# Shaping a nanobody against a KOW domain-containing protein

The surface this nanobody covers belongs to a KOW domain-containing protein from Bifidobacteriaceae. It is mostly beta strand, bordered by loops and helical segments, and it mixes charged side chains with nonpolar and aromatic ones.

Target sequence: MDIAKKYANIPQGARVVIRTHDGIDEFSGRIQYRDYVGHVDHTTDNSIVLNRDGSANGHRPSEIVDIPFAKIVRLKPIPERPVLKKID

Starting nanobody: QVQLVESGGGLVQAGGSLRLSCAVSGRTDDIDAAGWFRQAPGKEREFVATIIIINGTALYADSVKGRFTISRDTAKNMVFLQMNSLKIEDTALYYCAVEDDRDWKIGNPNRIYNYWGQGTQVTVSS

This is the structural model for those sequences.
Amino acid sequence: MDIAKKYANIPQGARVVIRTHDGIDEFSGRIQYRDYVGHVDHTTDNSIVLNRDGSANGHRPSEIVDIPFAKIVRLKPIPERPVLKKID
Amino acid sequence: QVQLVESGGGLVQAGGSLRLSCAVSGRTDDIDAAGWFRQAPGKEREFVATIIIINGTALYADSVKGRFTISRDTAKNMVFLQMNSLKIEDTALYYCAVEDDRDWKIGNPNRIYNYWGQGTQVTVSS
């Protein structure tokens, strides 16, 4: 499957967790991973642009990150944090 | 919950080729990566190759680059190792291993291959 087609239908604003690979220990074969949690801003021909959630305590702010499809090990939709009910 | 069965090992002359297969069964939808490892008598197990299942990206140990190719068939839940230009030092018990997402804790980068086969012997003679 074309990698771009695999991610083409992820809607803007979807909350996801993305695990990327960031190297390998050639002695052990252990893949070094990094996880990103955030909301999809958009996709390009070869990447997903994620509005990465800030930390829950606010110490790390949200940020835009560009994640190449070739780096992605797994992407999963996840629930939103609790949603405030509409008063009206 | 994942079972791995290797096949395709055997006796081959130096310079020859073998193709190893790994049949993966059980809960296969959650497999993130598959790899091949080998262990010769009296030596530590060493990494040979790994493949990222979702996109087919392959990574190799320096000792096998250009000679070995890892691939997968996701529809059949198979992982392969094509071994060409075999050398006597490639003699080893070859293991298939997979890493699934069951141990995925967001922000925890230290994962290990958590399911292993029993291995298939490759013997390279001069």

Every structure and outcome here is a computer prediction, and none has been measured. Residues are numbered sequentially along each chain, without an antibody numbering scheme. Each design modifies the working design, the best so far, and its changes are kept only if predicted binding improves.

## I31->L + L59->P + Y113->W

How does I31->L + L59->P + Y113->W rank against the starting nanobody? Below it in predicted binding.

Originally, the backbone of the binder's I31 in CDR1 hydrogen-bonds to target R74, L59 in CDR2 rests on target I24, and Y113 in CDR3 bonds to the target's G29 backbone. The variant cannot be placed reliably. Proline may distort CDR2, and tryptophan lacks tyrosine's hydroxyl.

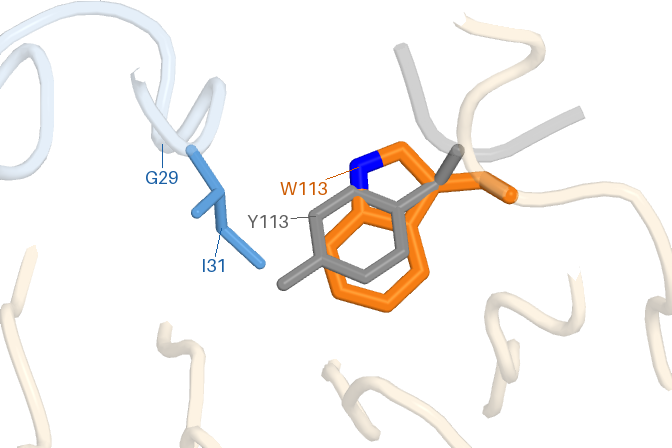
Y113->W near target G29 and I31, with the old side chain gray, the new one orange and target residues blue. The close-ups each come from a single predicted structure, whose polar contacts are dashed; the description keeps to bonds found in a majority of the models.

## T57->A + E99->R + G107->Y

Does T57->A + E99->R + G107->Y impair binding? Yes, severely, according to the prediction.

T57 in CDR2 only grazes the target, but in CDR3, E99 hydrogen-bonds to target Y33 and the G107 backbone to target D35. No dependable binding arrangement emerges. Arginine may be unwelcome on this arginine-rich surface, and tyrosine may restrict the loop.

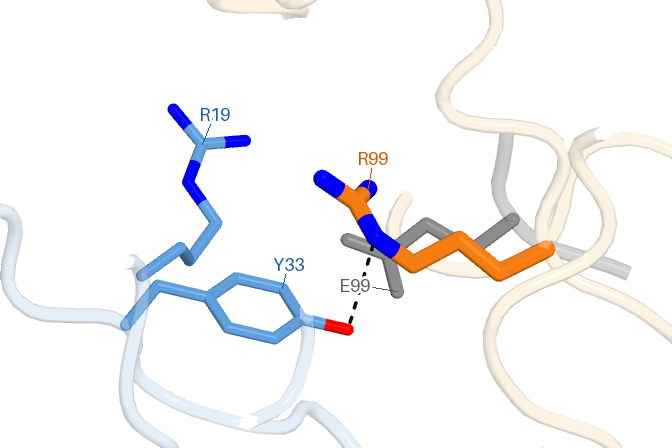
E99->R with target R19 and Y33.

## T57->N + P109->L + R111->G

With T57->N + P109->L + R111->G, is binding tightened or loosened? Tightened, the model suggests, and this becomes the working design.

N57 gains a hydrogen bond to the target's A70 backbone. In CDR3, P109 only brushed the target, whereas L109, which has the backbone NH that proline lacks, pairs with the backbone of target Y33. R111 lay against that tyrosine but close to target R19, a like charge. G111 removes that charge, and its backbone bonds to target R30 and the target's I31 backbone. The loop appears to settle along the strand.

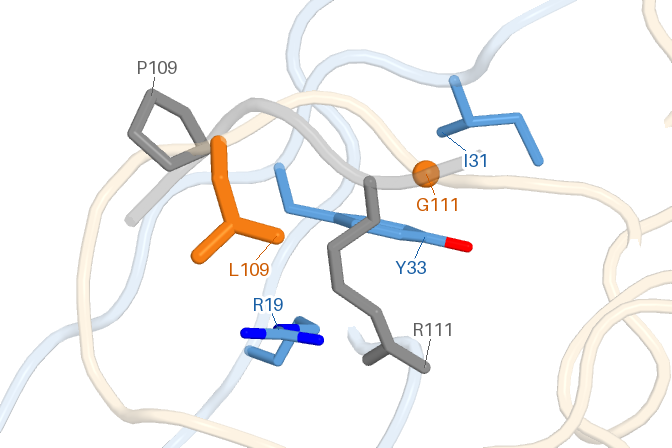
R111->G and P109->L with target R19, I31 and Y33.

## I54->F + L59->V + D101->S

Where does I54->F + L59->V + D101->S stand against the working design? Far below it in predicted binding.

In CDR2, I54 sits against target K6 and V73, and L59 against target I24. D101 in CDR3 forms salt bridges with target R74 and K76. The variant's position is uncertain. Serine cannot supply that charge pairing, though the reshaped nonpolar side chains could also contribute.

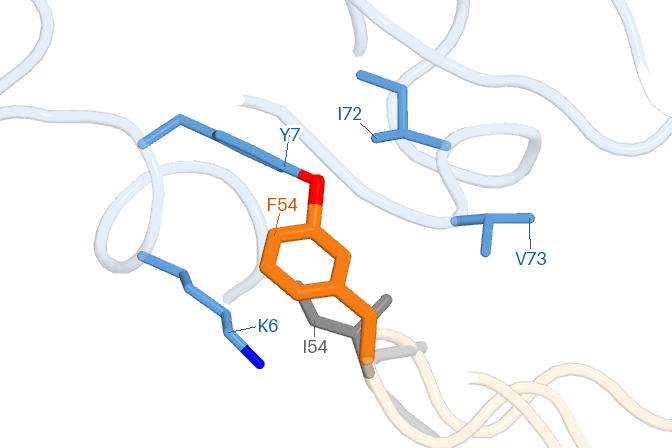
I54->F with target K6, Y7, I72 and V73.

## E99->D + G111->A

Is binding harmed by E99->D + G111->A? Yes, a large loss is predicted.

Each change amounts to one carbon, yet the model finds no convincing fit. Aspartate may fall short of target Y33, while alanine's methyl may hinder the backbone's approach to target R30 and I31.

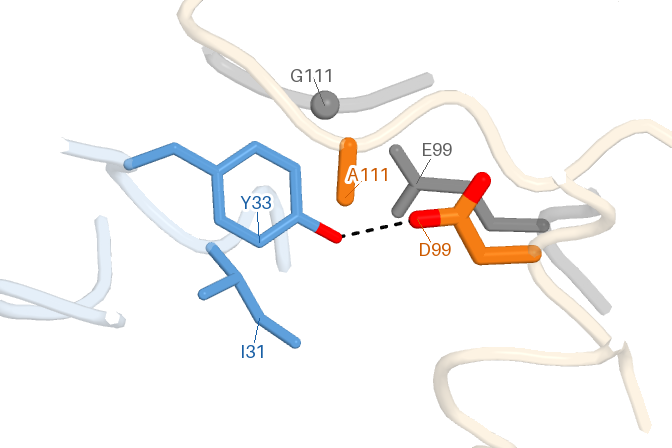
G111->A and E99->D with target I31 and Y33.

## D29->T + I106->F + L109->E

Does D29->T + I106->F + L109->E tighten or loosen the hold? It loosens it greatly, by the look of the prediction.

D29 in CDR1 hardly reaches target R74, I106 in CDR3 lies against target V17 and V37, and L109 pairs with target Y33. The variant has no trustworthy placement. Phenylalanine may be too bulky, or glutamate may be repelled by target D35.

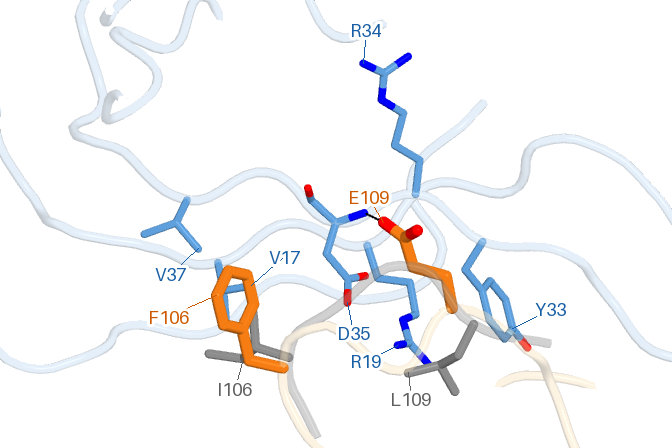
L109->E and I106->F with target V17, R19, Y33, D35 and V37.

## D29->F + N57->T + G111->P

How does D29->F + N57->T + G111->P compare with the working design? Its predicted binding ranks lower.

F29 finds no lasting contact, and T57 keeps the bond to target A70. P111 leans on target Y33 but loses glycine's backbone bonds, plausibly in part because proline has no NH to donate. The salt bridge from D101 to target K76 also goes.

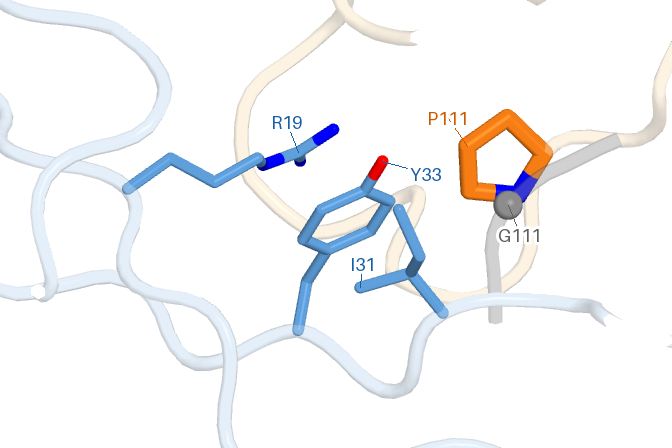
G111->P with target R19, I31 and Y33.

## I52->S + G111->W

Does I52->S + G111->W weaken binding? Yes, sharply, in the model.

I52 in CDR2 covers target H21 and V73, and serine offers little nonpolar surface in its place. Tryptophan adds bulk where G111 hugs the target strand. Either could explain why no reliable complex appears.

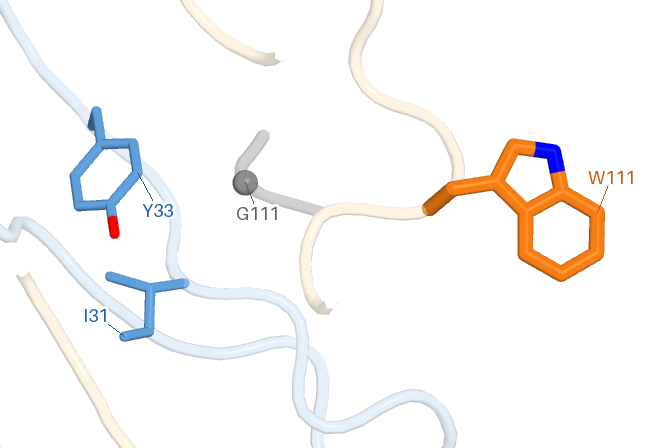
G111->W, overlaid on the earlier design's pose, with target I31 and Y33.

## D30->M + I52->Y + N57->T

With D30->M + I52->Y + N57->T, is the grip tighter or looser? Much looser, as predicted.

D30 in CDR1 bonds to target R74 through its backbone, which methionine could also do, and threonine at 57 has already shown it can reach target A70. Crowding of target H21 and V73 by Y52 is therefore a reasonable suspect, but the variant's placement is too uncertain to tell.

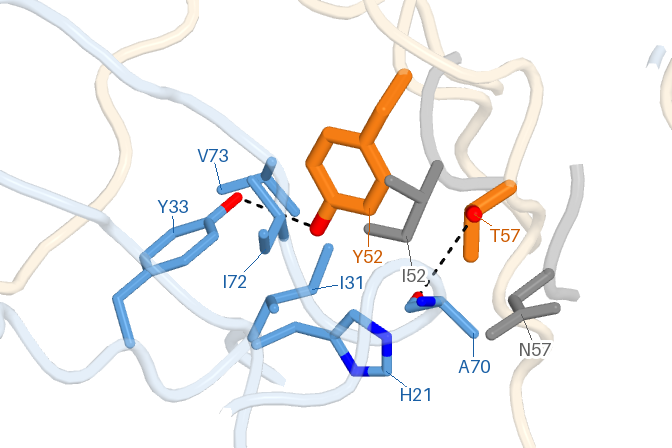
I52->Y and N57->T with target H21, A70 and V73.

## I52->W + I54->G + N110->Y

Where should I52->W + I54->G + N110->Y be ranked? Far beneath the working design in computed binding.

Both CDR2 isoleucines touch target V73; one becomes much larger and the other loses its side chain. N110 in CDR3, which lies against target R30, also grows. No credible fit results, perhaps because the paired isoleucines provide a shape these replacements cannot.

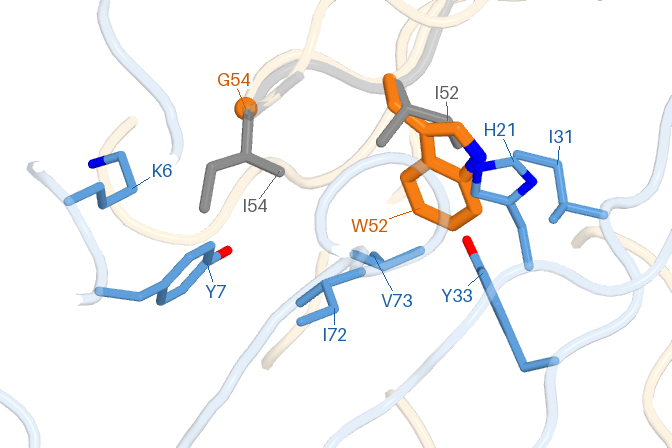
I52->W and I54->G, overlaid on the earlier design's pose, with target K6, H21 and V73.

## E99->D + G107->A + N108->D

Does binding suffer with E99->D + G107->A + N108->D? Yes, heavily, by prediction.

Besides shortening the partner of target Y33, this design alters two CDR3 residues that hydrogen-bond to target D35. The model cannot settle on a complex. D108 would put a negative charge near that aspartate, and A107 may stiffen the loop.

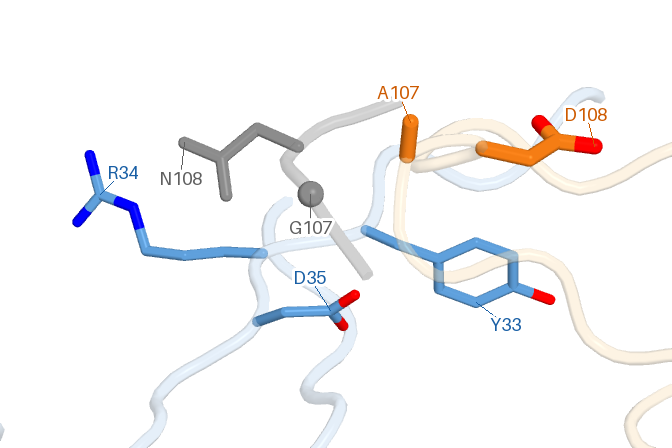
N108->D and G107->A, overlaid on the earlier design's pose, with target Y33, R34 and D35.

## E99->K + G111->P

Is binding tightened or loosened by E99->K + G111->P? Loosened, the calculation suggests.

K99 only skims target Y33, losing glutamate's hydrogen bond. P111 again trades backbone bonds for contact with that ring. CDR2 also loses bonds to target A70 and I72, so the effects seem to spread beyond CDR3.

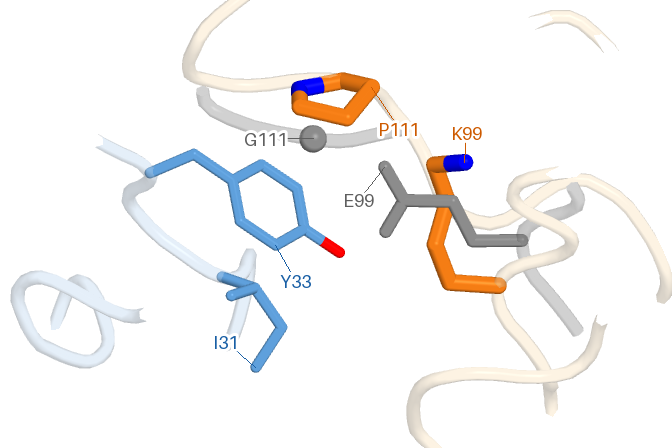
G111->P and E99->K with target I31 and Y33.

## L109->P + G111->R

How does L109->P + G111->R rank? Below the working design in predicted binding.

Both starting residues return while N57 stays. They rest on target Y33, the backbone pairing disappears, and R111 again approaches target R19. The L109 and G111 pair therefore contributes to the earlier gain, though their individual shares remain unknown.

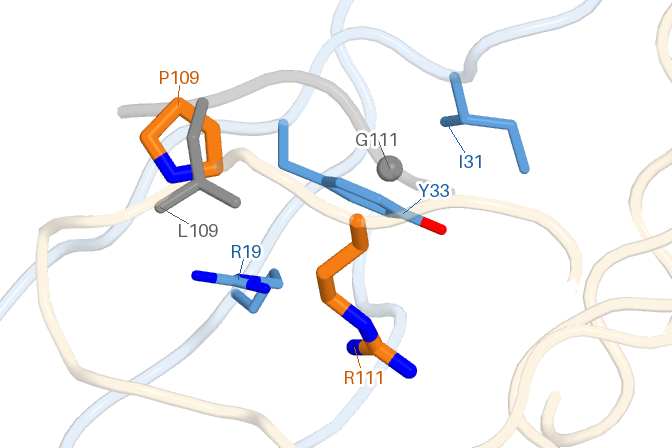
G111->R and L109->P with target R19, I31 and Y33.

## D30->I + Y113->D

Does D30->I + Y113->D impair binding? Yes, the predicted drop is large.

Y113 both covers target G29 and bonds to its backbone, and aspartate is probably too short to do the same. Isoleucine also removes a negative charge near target R74. The variant cannot be positioned with confidence.

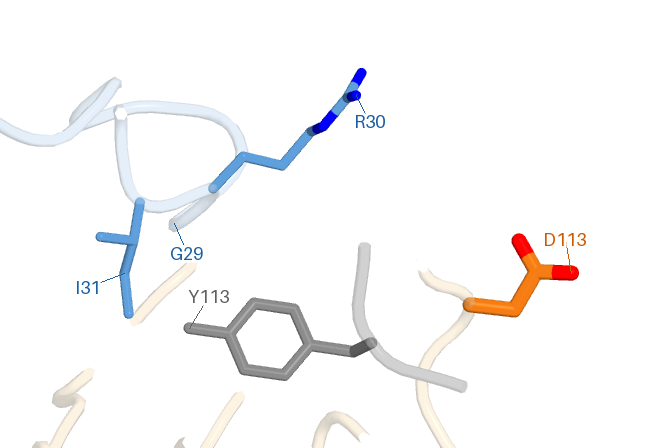
Y113->D, overlaid on the earlier design's pose, with target G29, R30 and I31.

## N55->S + L59->Y

With N55->S + L59->Y, does binding tighten or loosen? It is predicted to tighten, and both changes enter the working design.

In CDR2, S55 gives up asparagine's bonds to the target's A70 and I72 backbone and simply rests against A70. Where L59 touched only target I24, Y59 spreads over H21, G23 and I24, hydrogen-bonding to H21 and the G23 backbone. A ring with a polar tip seems to suit this mixed patch, although neither change is tried alone.

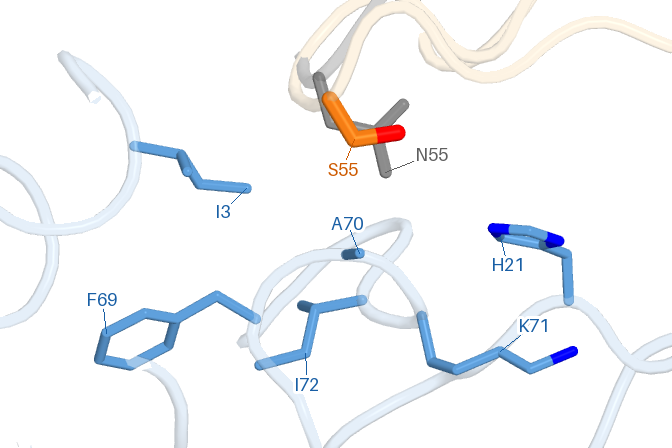
N55->S with target H21, F69, A70 and I72.

## T50->F + N57->Q

How does T50->F + N57->Q fare against the new working design? Its predicted binding is far poorer.

In CDR2, F50 keeps threonine's contact with target I31 and adds I24, while Q57 touches target H21 as asparagine did. However, binder I52 loses target I31, and framework residues F37 and F47 lose target G29 and E26 respectively. The ring may displace its neighbours.

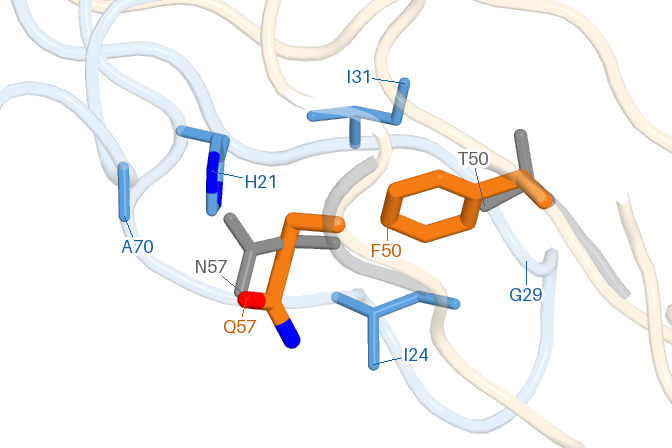
T50->F and N57->Q with target H21, I24, G29 and I31.

## T50->Y + I54->V + K105->E

Is binding damaged by T50->Y + I54->V + K105->E? Yes, substantially, in the prediction.

Y50 gains target I24 and a hydrogen bond to H21, but binder I52 again loses target I31, and Y59 loses target G23, consistent with crowding. The shorter V54 keeps target K6 but no longer reaches Y7 or V73. E105 in CDR3 retains lysine's backbone bond to target R19.

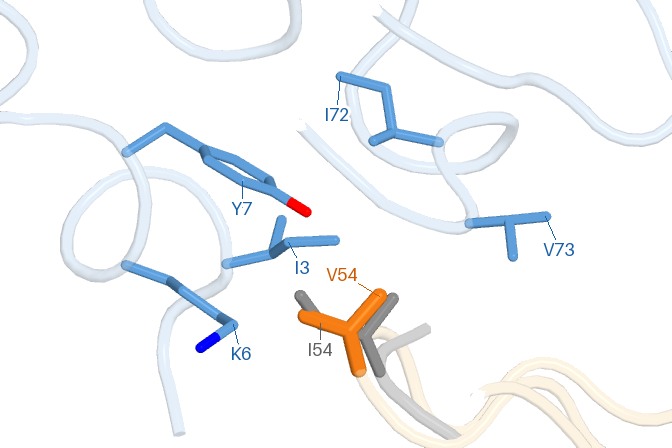
I54->V with target K6, Y7 and V73.

## S55->F + Y59->P + E99->R

Does S55->F + Y59->P + E99->R strengthen or loosen binding? It loosens it markedly, going by the model.

Proline removes the tyrosine serving target H21, G23 and I24, phenylalanine adds bulk beside target A70, and arginine replaces the partner of target Y33. With no reliable placement, their effects cannot be separated.

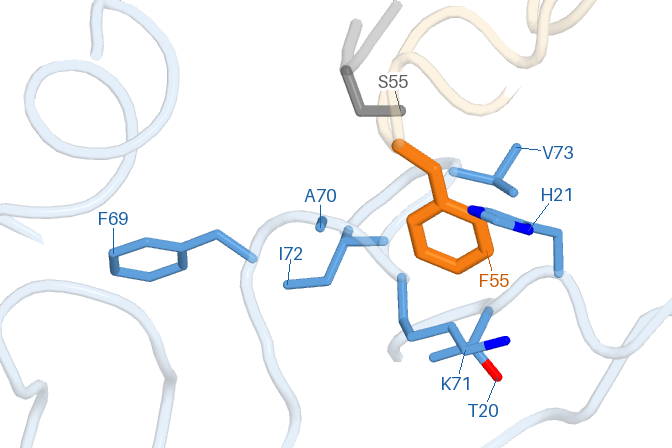
S55->F, overlaid on the earlier design's pose, with target H21, A70 and I72.

## A33->V + N57->V + I106->V

Where does A33->V + N57->V + I106->V rank? Above the working design in predicted binding, so all three changes are kept.

In CDR1, binder V33 presses against target I31, which alanine scarcely reached. V57 keeps asparagine's contact with target H21 and adds A70, and Y59 now also touches target I31. V106 loses isoleucine's contact with target V17, and D30 loses its bond to target R74. Snugger nonpolar contact plausibly outweighs these losses.

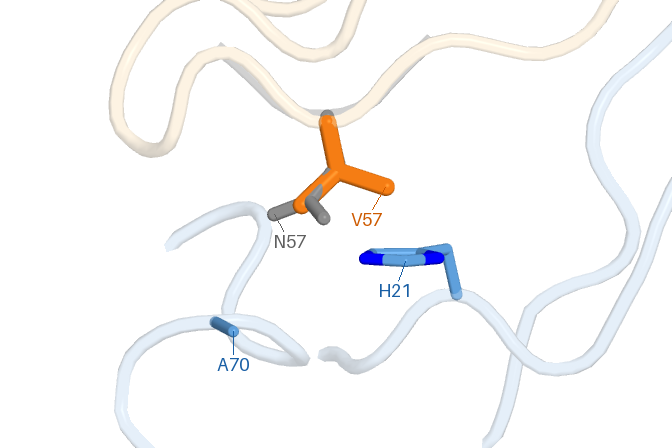
N57->V with target H21 and A70.

## What this target wants from a binder

The best design carries A33->V + N55->S + T57->V + L59->Y + P109->L + I106->V + R111->G. Its predicted binding is far better than the starting nanobody's, with moderate confidence in the modelled interface.

Final sequence: QVQLVESGGGLVQAGGSLRLSCAVSGRTDDIDVAGWFRQAPGKEREFVATIIIISGVAYYADSVKGRFTISRDTAKNMVFLQMNSLKIEDTALYYCAVEDDRDWKVGNLNGIYNYWGQGTQVTVSS

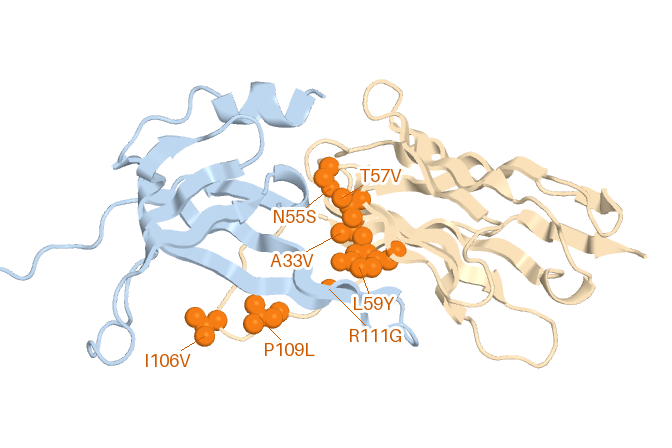
The whole final complex, with the target pale blue, the binder pale orange and side chains that differ from the start shown as orange spheres.

The predictions favor a CDR3 backbone that pairs with the target strand at I31 and Y33, achieved here with binder L109 and G111. Around it, they favor E99 bonding to target Y33, Y113 at target G29, and W104 across target V17, R19, R74 and K76. Acidic D32 and D101 complement target R74, with D101 also reaching K76.

Over target H21, I31, A70 and V73, they favor compact nonpolar side chains: valine at binder positions 33 and 57, and isoleucine at 52 and 54. Alongside these sit a small serine at 55 and a tyrosine at 59 that combines surface contact with hydrogen bonding.

Designs fare worse with aromatic rings at binder positions 50 or 52, proline at 59, or replacements for E99, G111 or Y113. Because changes always come in groups, these cautions are inferences rather than verdicts on single residues.